A minibinder against an SRPBCC domain-containing protein

The binder covers a mixed surface of strands, loops and helix on an SRPBCC domain-containing protein from Gammaproteobacteria, where aromatic side chains lie alongside acidic ones. The design has 76 residues and meets this surface with three helices and a loop.

Target sequence: MEFFAEIQNVDLDADGLKHLLKIENLASLCDSISTVVSHGEDGGVMFCIWGEFEVRRDEIRYGVRFSLPNCPNALAWTVTFDEASKSAVIHCTIDRKEHDEDFVASIREFVDGWSEGILKASRNNT

Starting binder: SEEEAERIVERSIKLNRLMFGPGDSVESAANRLLYAYKRHGSPDLSEEKKRLFRLRARVLRRFAKENGLKLDYDNQ

Here is the predicted structure of the unmutated complex.
């Protein structure tokens, strides 16, 4: 399954996203992430709406990729900057075909929480 | 409120179970969630968040008792 969100008119570029999107900031960047239990540069542990998971951070060409290495459903998401549209794009993927409505809604909530968090943080500091 | 905490805990057990896949049990999901709530009641969090996680832990213990679930981390 794949989920997308686009955040128009962000006051950040790709480098700004890389500086903002650190594991230590996850709880402030997404309402569905309650606590960052531990963190380093490349990984940490977070508590979110699905429970407690290890999280990995990788820088990519135009942003950041987060993944849950111990998640059986291989939840992962990217936040990237698109220069042409001056927008941030969130792309979330999960290796699950089941159509439980509340489970699907929880992933949408997660993506929407990221959209709100990034927009708020982009306006907070220039 | 305790009623809101009940809804959140029940949903969280379901979502935790589904995230771990079709072979996962309600009991296993409840145990993982209780462990997380107790860890996050530590002094590293705001008093508001600590109260929230302690409330959710209490609600989860009641859910487990009402449903005959065995909790590995239930002390006190």
């Amino acid at each position: 399954m794949e989920f997308f969100a686009e955040i128009q008119n962000v006051d950040l570029d790709a480098d700004g996203l890389k500086h903002l999107l650190k594991i230590e900031n996850l709880a402030s960047l997404c309402d569905s992430i309650s606590t960052v239990v531990s963190h380093g540069e490349d990984g940490g542990v977070m508590f979110c709406i699905w429970g407690e998971f290890e999280v990995r951070r990788d820088e990519i060409r135009y942003g950041v990729r987060f993944s849950l290495p111990n998640c059986p459903n291989a939840l992962a998401w990217t936040v990237t900057f698109d220069e042409a549209s001056k927008s941030a794009v969130i792309h979330c993927t999960i290796d699950r075909k089941e159509h439980d409505e509340d489970f699907v809604a929880s992933i949408r909530e997660f993506v929407d929480g990221w959209s709100e968090g990034i927009l708020k943080a982009s306006r907070n500091n220039t | 409120s305790e009623e809101e905490a009940e809804r959140i805990v029940e949903r969280s057990i379901k979502l935790n179970r589904l995230m771990f896949g079709p072979g996962d049990s309600v009991e296993s999901a409840a145990n993982r969630l209780l462990y997380a709530y107790k860890r996050h009641g530590s002094p590293d969090l705001s008093e508001e968040k600590k109260r929230l996680f302690r409330l959710r832990a209490r609600v989860l213990r009641r859910f487990a008792k009402e449903n005959g679930l065995k909790l590995d981390y239930d002390n006190q």

All structures are computed, and each effect reflects a model's rating of the predicted interface, not a measurement. Every change is made in the binder, on the running best, which is initially the starting design.

Mutant 1. The change p.Leu15Phe replaces a helix 1 leucine resting against target Phe103 and Ser106. Judged against the running best, it diminishes predicted binding. The ring keeps target Ser106 but trades Phe103 for Ile49 and Trp50, while binder Arg11 and Lys14 each lose a salt bridge. This suggests that helix 1 sits differently.

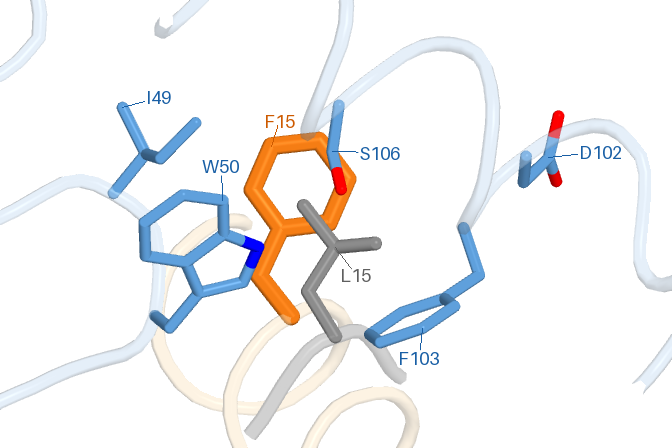
The p.Leu15Phe site, with the old side chain gray, the new one orange, and target Ile49, Trp50, Phe103 and Ser106 blue. The close-ups each come from a single predicted structure, whose polar contacts are dashed; the text follows the consensus of the predictions, so the two can differ.

Mutant 2. Here p.Leu15Trp alters the same leucine, and p.Arg39Asn replaces a helix 2 arginine that touches target Val37 and pairs with Glu52. With both in place, predicted binding is far weaker. The binder cannot be placed reliably, so new contacts are unknown. Excess bulk or the lost charge could be responsible.

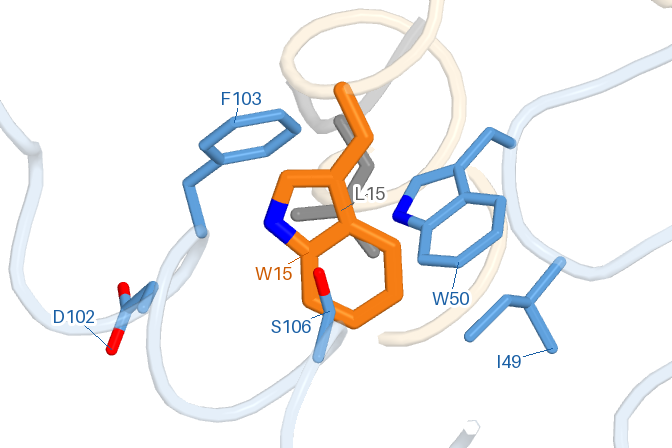
The p.Leu15Trp site with target Trp50, Phe103 and Ser106.

Mutant 3. With p.Leu15Glu, an acid replaces the leucine lying on target Phe103 and Ser106. Modelled binding comes out weaker than for the running best. Glu15 hydrogen-bonds to target Ser106 and touches Ile49 and Trp50, which apparently cannot offset losing Phe103 and the same salt bridges as in mutant 1.

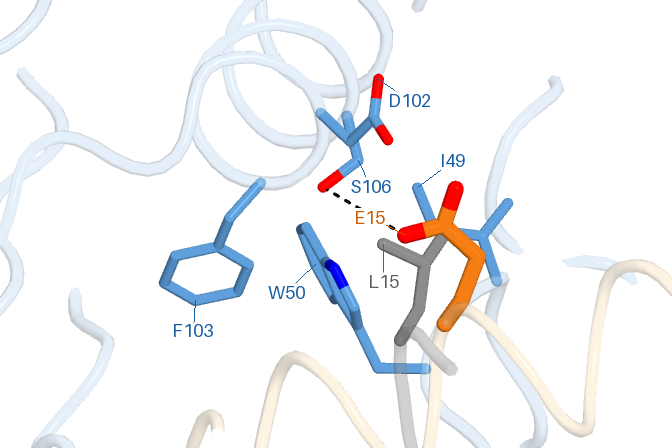
Target Ile49, Trp50, Phe103 and Ser106 around p.Leu15Glu.

Mutant 4. This pairs p.Leu15Pro, at the contact with target Phe103 and Ser106, with p.Phe53Leu, where binder helix 3 meets target Phe47. The computed verdict is strongly destabilizing for binding. No dependable bound arrangement emerges. Proline may disrupt helix 1, though its effect cannot be separated from that of the lost ring.

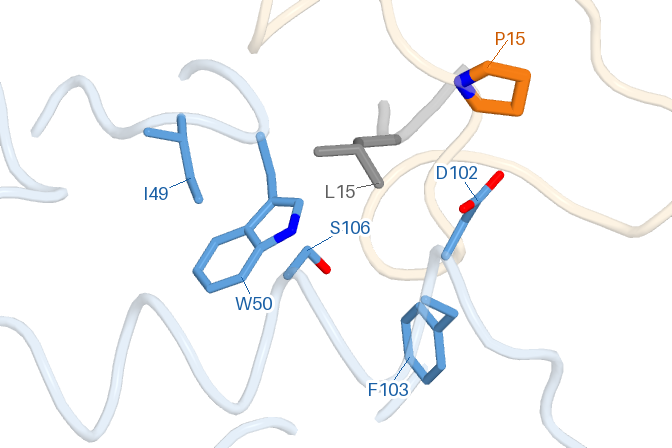
The p.Leu15Pro site with target Trp50, Phe103 and Ser106.

Mutant 5. The change p.Asn16Ser shortens a helix 1 residue that hydrogen-bonds to the backbone of target Trp50. One would expect this mutant to bind about as tightly as the running best. Serine makes the same bond, so either small polar group seems adequate. Asn16 stays.

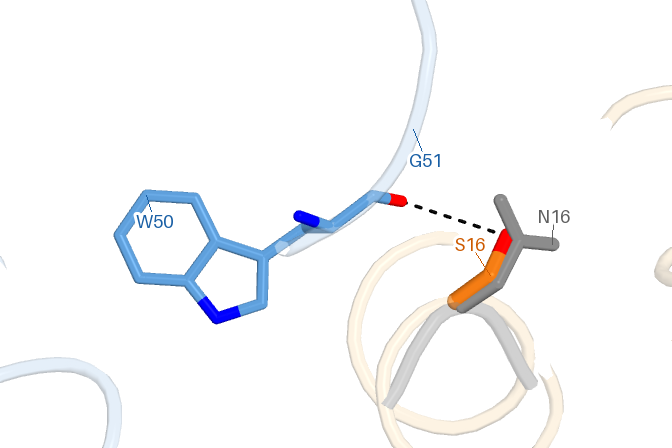
Target Trp50 and Gly51 beside p.Asn16Ser.

Mutant 6. In helix 2, p.His40Tyr replaces a histidine that touches target Val37 and Phe47 and hydrogen-bonds to Glu52. Judged against the running best, it leaves predicted binding essentially unchanged. Tyrosine preserves these contacts and also leans on target Glu52, so both polar rings probably do the same job. His40 stays.

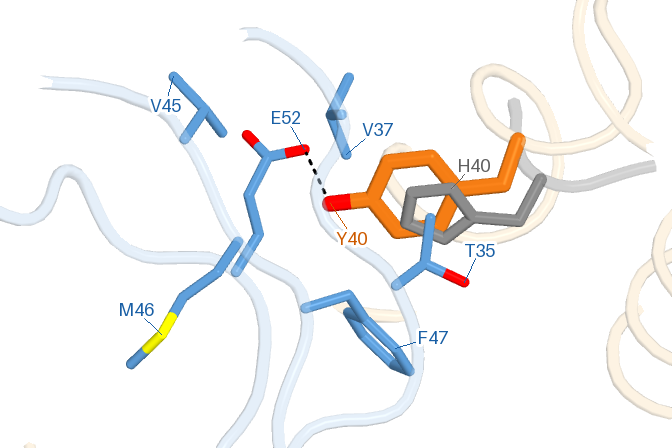
The p.His40Tyr site with target Val37, Phe47 and Glu52.

Mutant 7. The change p.Leu15Asp puts a short acid where leucine meets target Phe103 and Ser106. With it in place, modelled binding is weaker. Asp15 touches only target Trp50, and the salt bridges from binder Arg11 to target Asp102 and binder Lys14 to target Asp100 disappear. Phenylalanine, glutamate and aspartate share these losses, suggesting that leucine's fit against target Phe103 positions the helix.

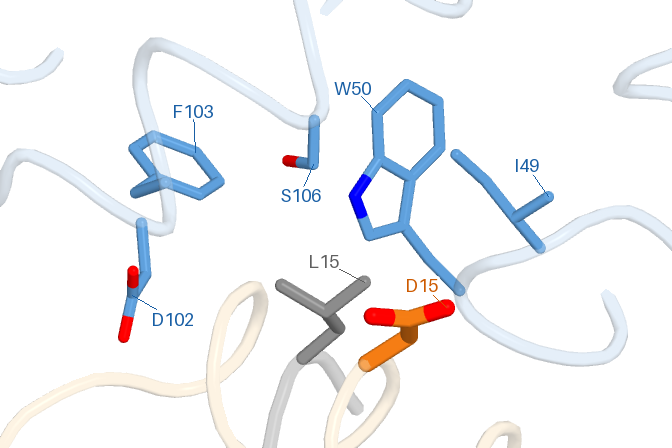
Target Trp50, Asp102, Phe103 and Ser106 around p.Leu15Asp.

Mutant 8. In helix 2, p.Ala36His enlarges an alanine lying against target Phe47. Predicted binding comes out weaker. Histidine still touches that ring, but binder Phe53 no longer does, perhaps because the larger residue crowds it away. The starting design remains the running best.

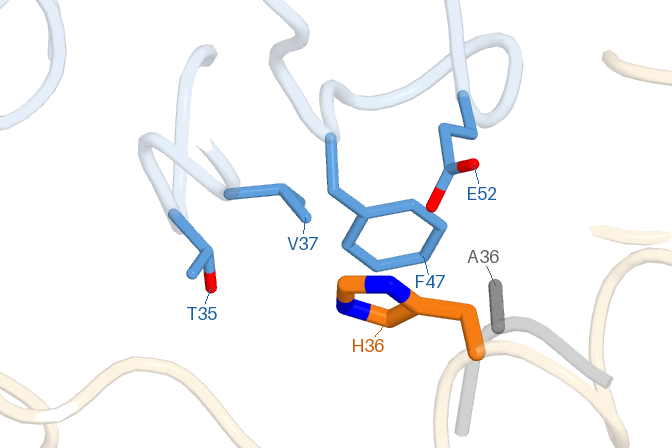
The p.Ala36His site with target Thr35, Val37, Phe47 and Glu52.

Mutant 9. The change p.Phe20Tyr adds a hydroxyl to a helix 1 ring that contacts target Phe53. The computed verdict is stabilizing for binding, and Tyr20 is carried forward. It keeps the ring contact and hydrogen-bonds to the backbone of target Glu52, while binder Leu15 gains target Trp50. Adding a polar bond without sacrificing packing plausibly explains the gain.

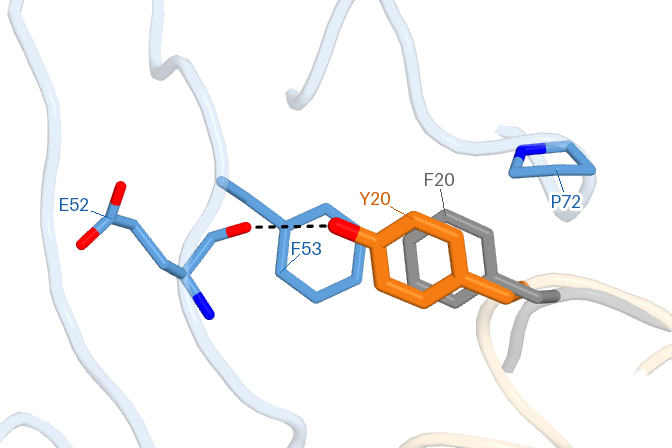
Target Glu52, Phe53 and Pro72 around p.Phe20Tyr.

Mutant 10. In helix 2, p.Leu33Ala trims a leucine that sits against target Phe47. One would expect this mutant to bind far more weakly than the running best. Ala33 makes no lasting target contact. Removing so much hydrophobic bulk may leave a gap at the interface or loosen the binder's own helices.

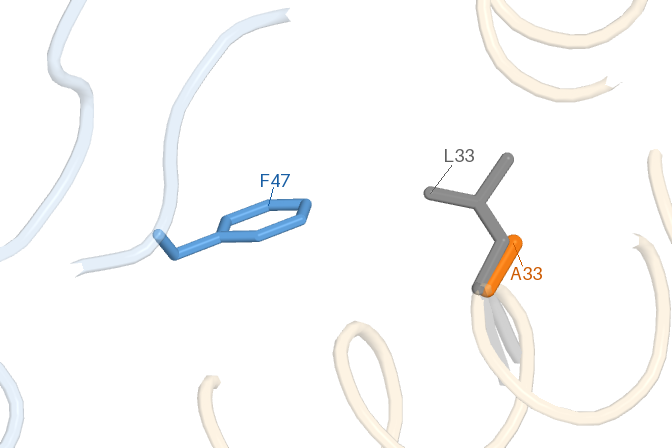
The p.Leu33Ala site with target Phe47.

Mutant 11. Helix 1 takes p.Arg11Glu and p.Leu18Lys together. Arg11 pairs with target Asp102 and Glu109, while Leu18 touches target Asp100 and Phe103 and bonds through its backbone to Asn73 and Arg96. Judged against the running best, the pair greatly diminishes predicted binding. Lys18 gains a salt bridge to target Asp100, but binder Lys14 loses its own, Glu11 has no stable partner, and binder Leu15 leaves target Phe103 and Ser106. Charge reversal beside an acidic patch is a likely cause, though this mutant cannot separate the changes.

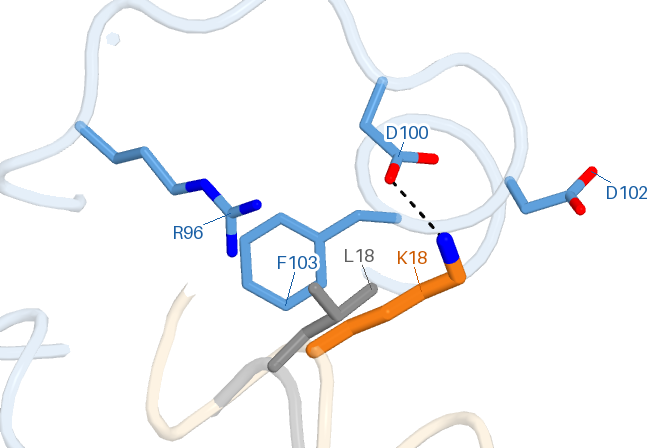
Target Arg96, Asp100, Asp102 and Phe103 around p.Leu18Lys.

Mutant 12. Here p.Ser12Arg replaces a helix 1 serine that grazes target Ile49, and p.Leu45Ile replaces a loop leucine on target Thr35. With both in place, predicted binding is stronger, and both are carried forward. Arg12 lies against target Ile49 and Ile45 keeps target Thr35, while binder Leu15 loses target Trp50. Arginine's reach may help, but neither change can be credited alone.

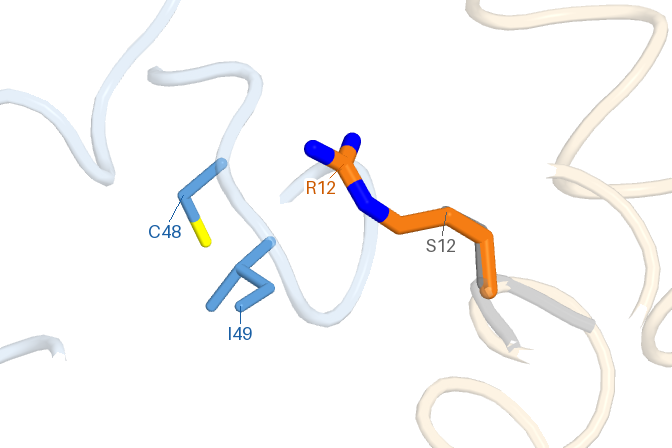
The p.Ser12Arg site with target Cys48 and Ile49.

Mutant 13. The change p.Leu33Ile swaps the leucine on target Phe47 for its isomer. Modelled binding comes out stronger, making this the running best. Ile33 only brushes target Phe47 and Gly51. Binder Arg12 trades target Ile49 for a hydrogen bond to Ser34, binder Lys14 pairs with target Asp102, and binder Tyr20 reaches target Pro72. Given the alanine result, bulk here may matter more for seating the helices than for direct contact.

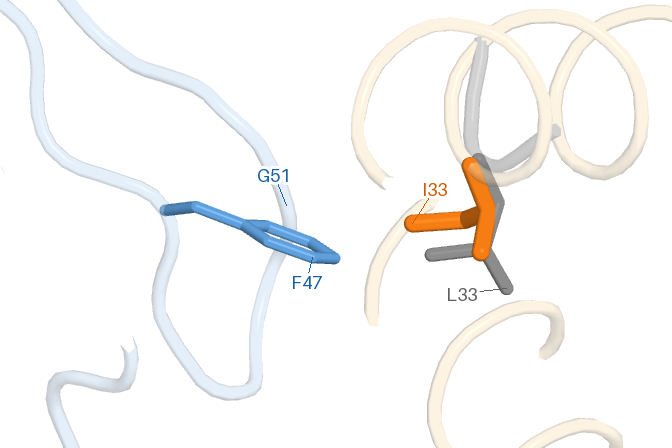
Target Phe47 and Gly51 beside p.Leu33Ile.

Mutant 14. In helix 3, p.Asn67His alters a residue with no persistent target contact. The computed verdict is neutral for binding. Histidine finds no partner either, probably because it lies too far from the interface. Asn67 stays.

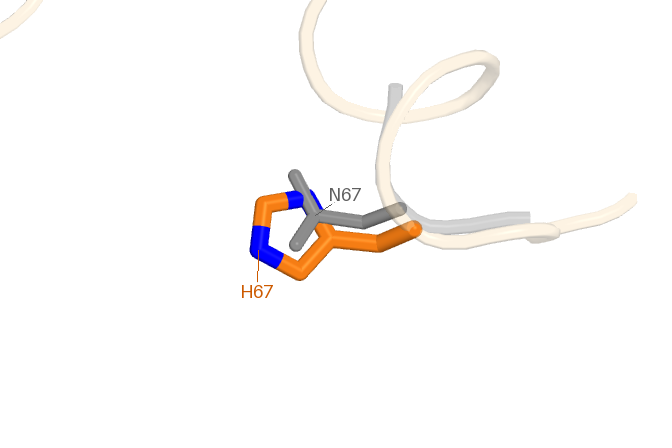
The p.Asn67His site, with no target residue near enough to draw.

Mutant 15. The change p.Leu18Val shortens the helix 1 leucine that touches target Asp100 and Phe103 and bonds through its backbone to Arg96. One would expect binding about as tight as for the running best. Valine retains all these contacts, so a smaller aliphatic group seems sufficient. Leu18 stays.

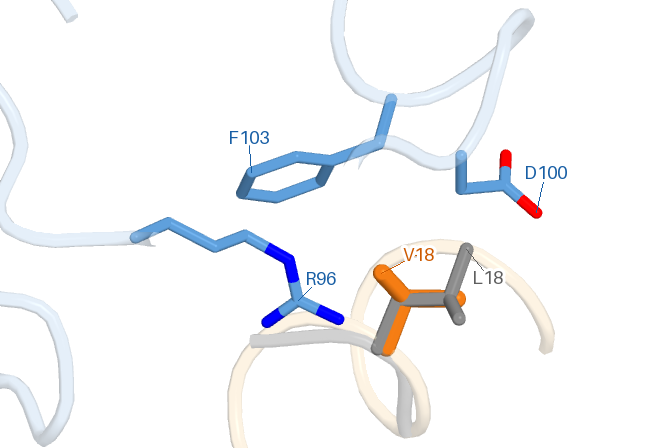
Target Arg96, Asp100 and Phe103 around p.Leu18Val.

Mutant 16. On its own, p.Arg11Glu reverses the charge that pairs with target Asp102 and Glu109. Judged against the running best, it sharply diminishes predicted binding. Glu11 now sits near the like charge of target Glu109, and binder Lys14, Leu15 and Leu18 lose their links to target Asp100, Phe103 and Arg96, respectively. Lost salt bridges and repulsion probably unsettle helix 1, which could also account for mutant 11.

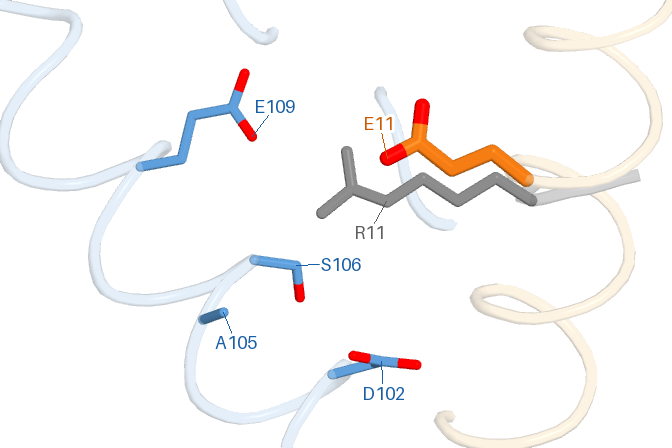
The p.Arg11Glu site with target Asp102, Ala105, Ser106 and Glu109.

The overall best is mutant 13, carrying p.Ser12Arg, p.Phe20Tyr, p.Leu33Ile and p.Leu45Ile. Its interface is modelled with confidence, and its predicted binding is far better than that of the start.

Final binder: SEEEAERIVERRIKLNRLMYGPGDSVESAANRILYAYKRHGSPDISEEKKRLFRLRARVLRRFAKENGLKLDYDNQ

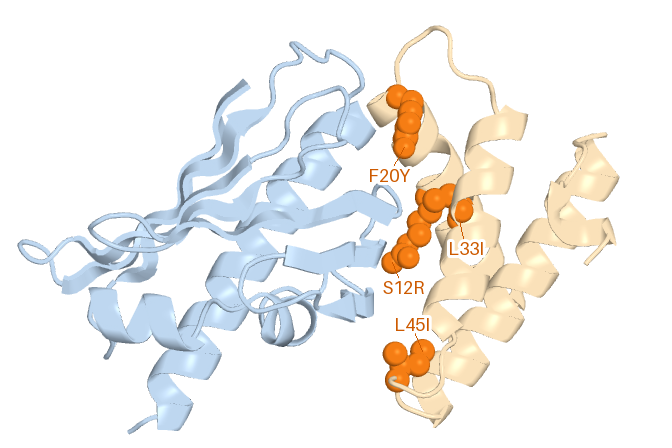
The whole final complex, with the target pale blue, the binder pale orange and side chains that differ from the start as orange spheres.

The predictions favor positive charges at binder positions 11 and 14, facing target Asp100, Asp102 and Glu109. Against target Phe103, they favor leucine at binder position 15 and accept leucine or valine at 18. Binder Met19, never varied, nestles among target Trp50, Phe53, Ile94 and Phe103. Tyrosine is preferred at binder position 20, although its bond to target Glu52 is absent from the final model.

Around target Phe47, the favored binder has isoleucine at 33, alanine at 36 and a polar ring at 40, and it retains its own Tyr37 and Phe53. Binder position 16 accepts asparagine or serine, while Arg12 and Ile45 are supported only as a pair. The predictions argue against an acid at binder position 11, an acid or aromatic ring at 15, alanine at 33 and histidine's bulk at 36.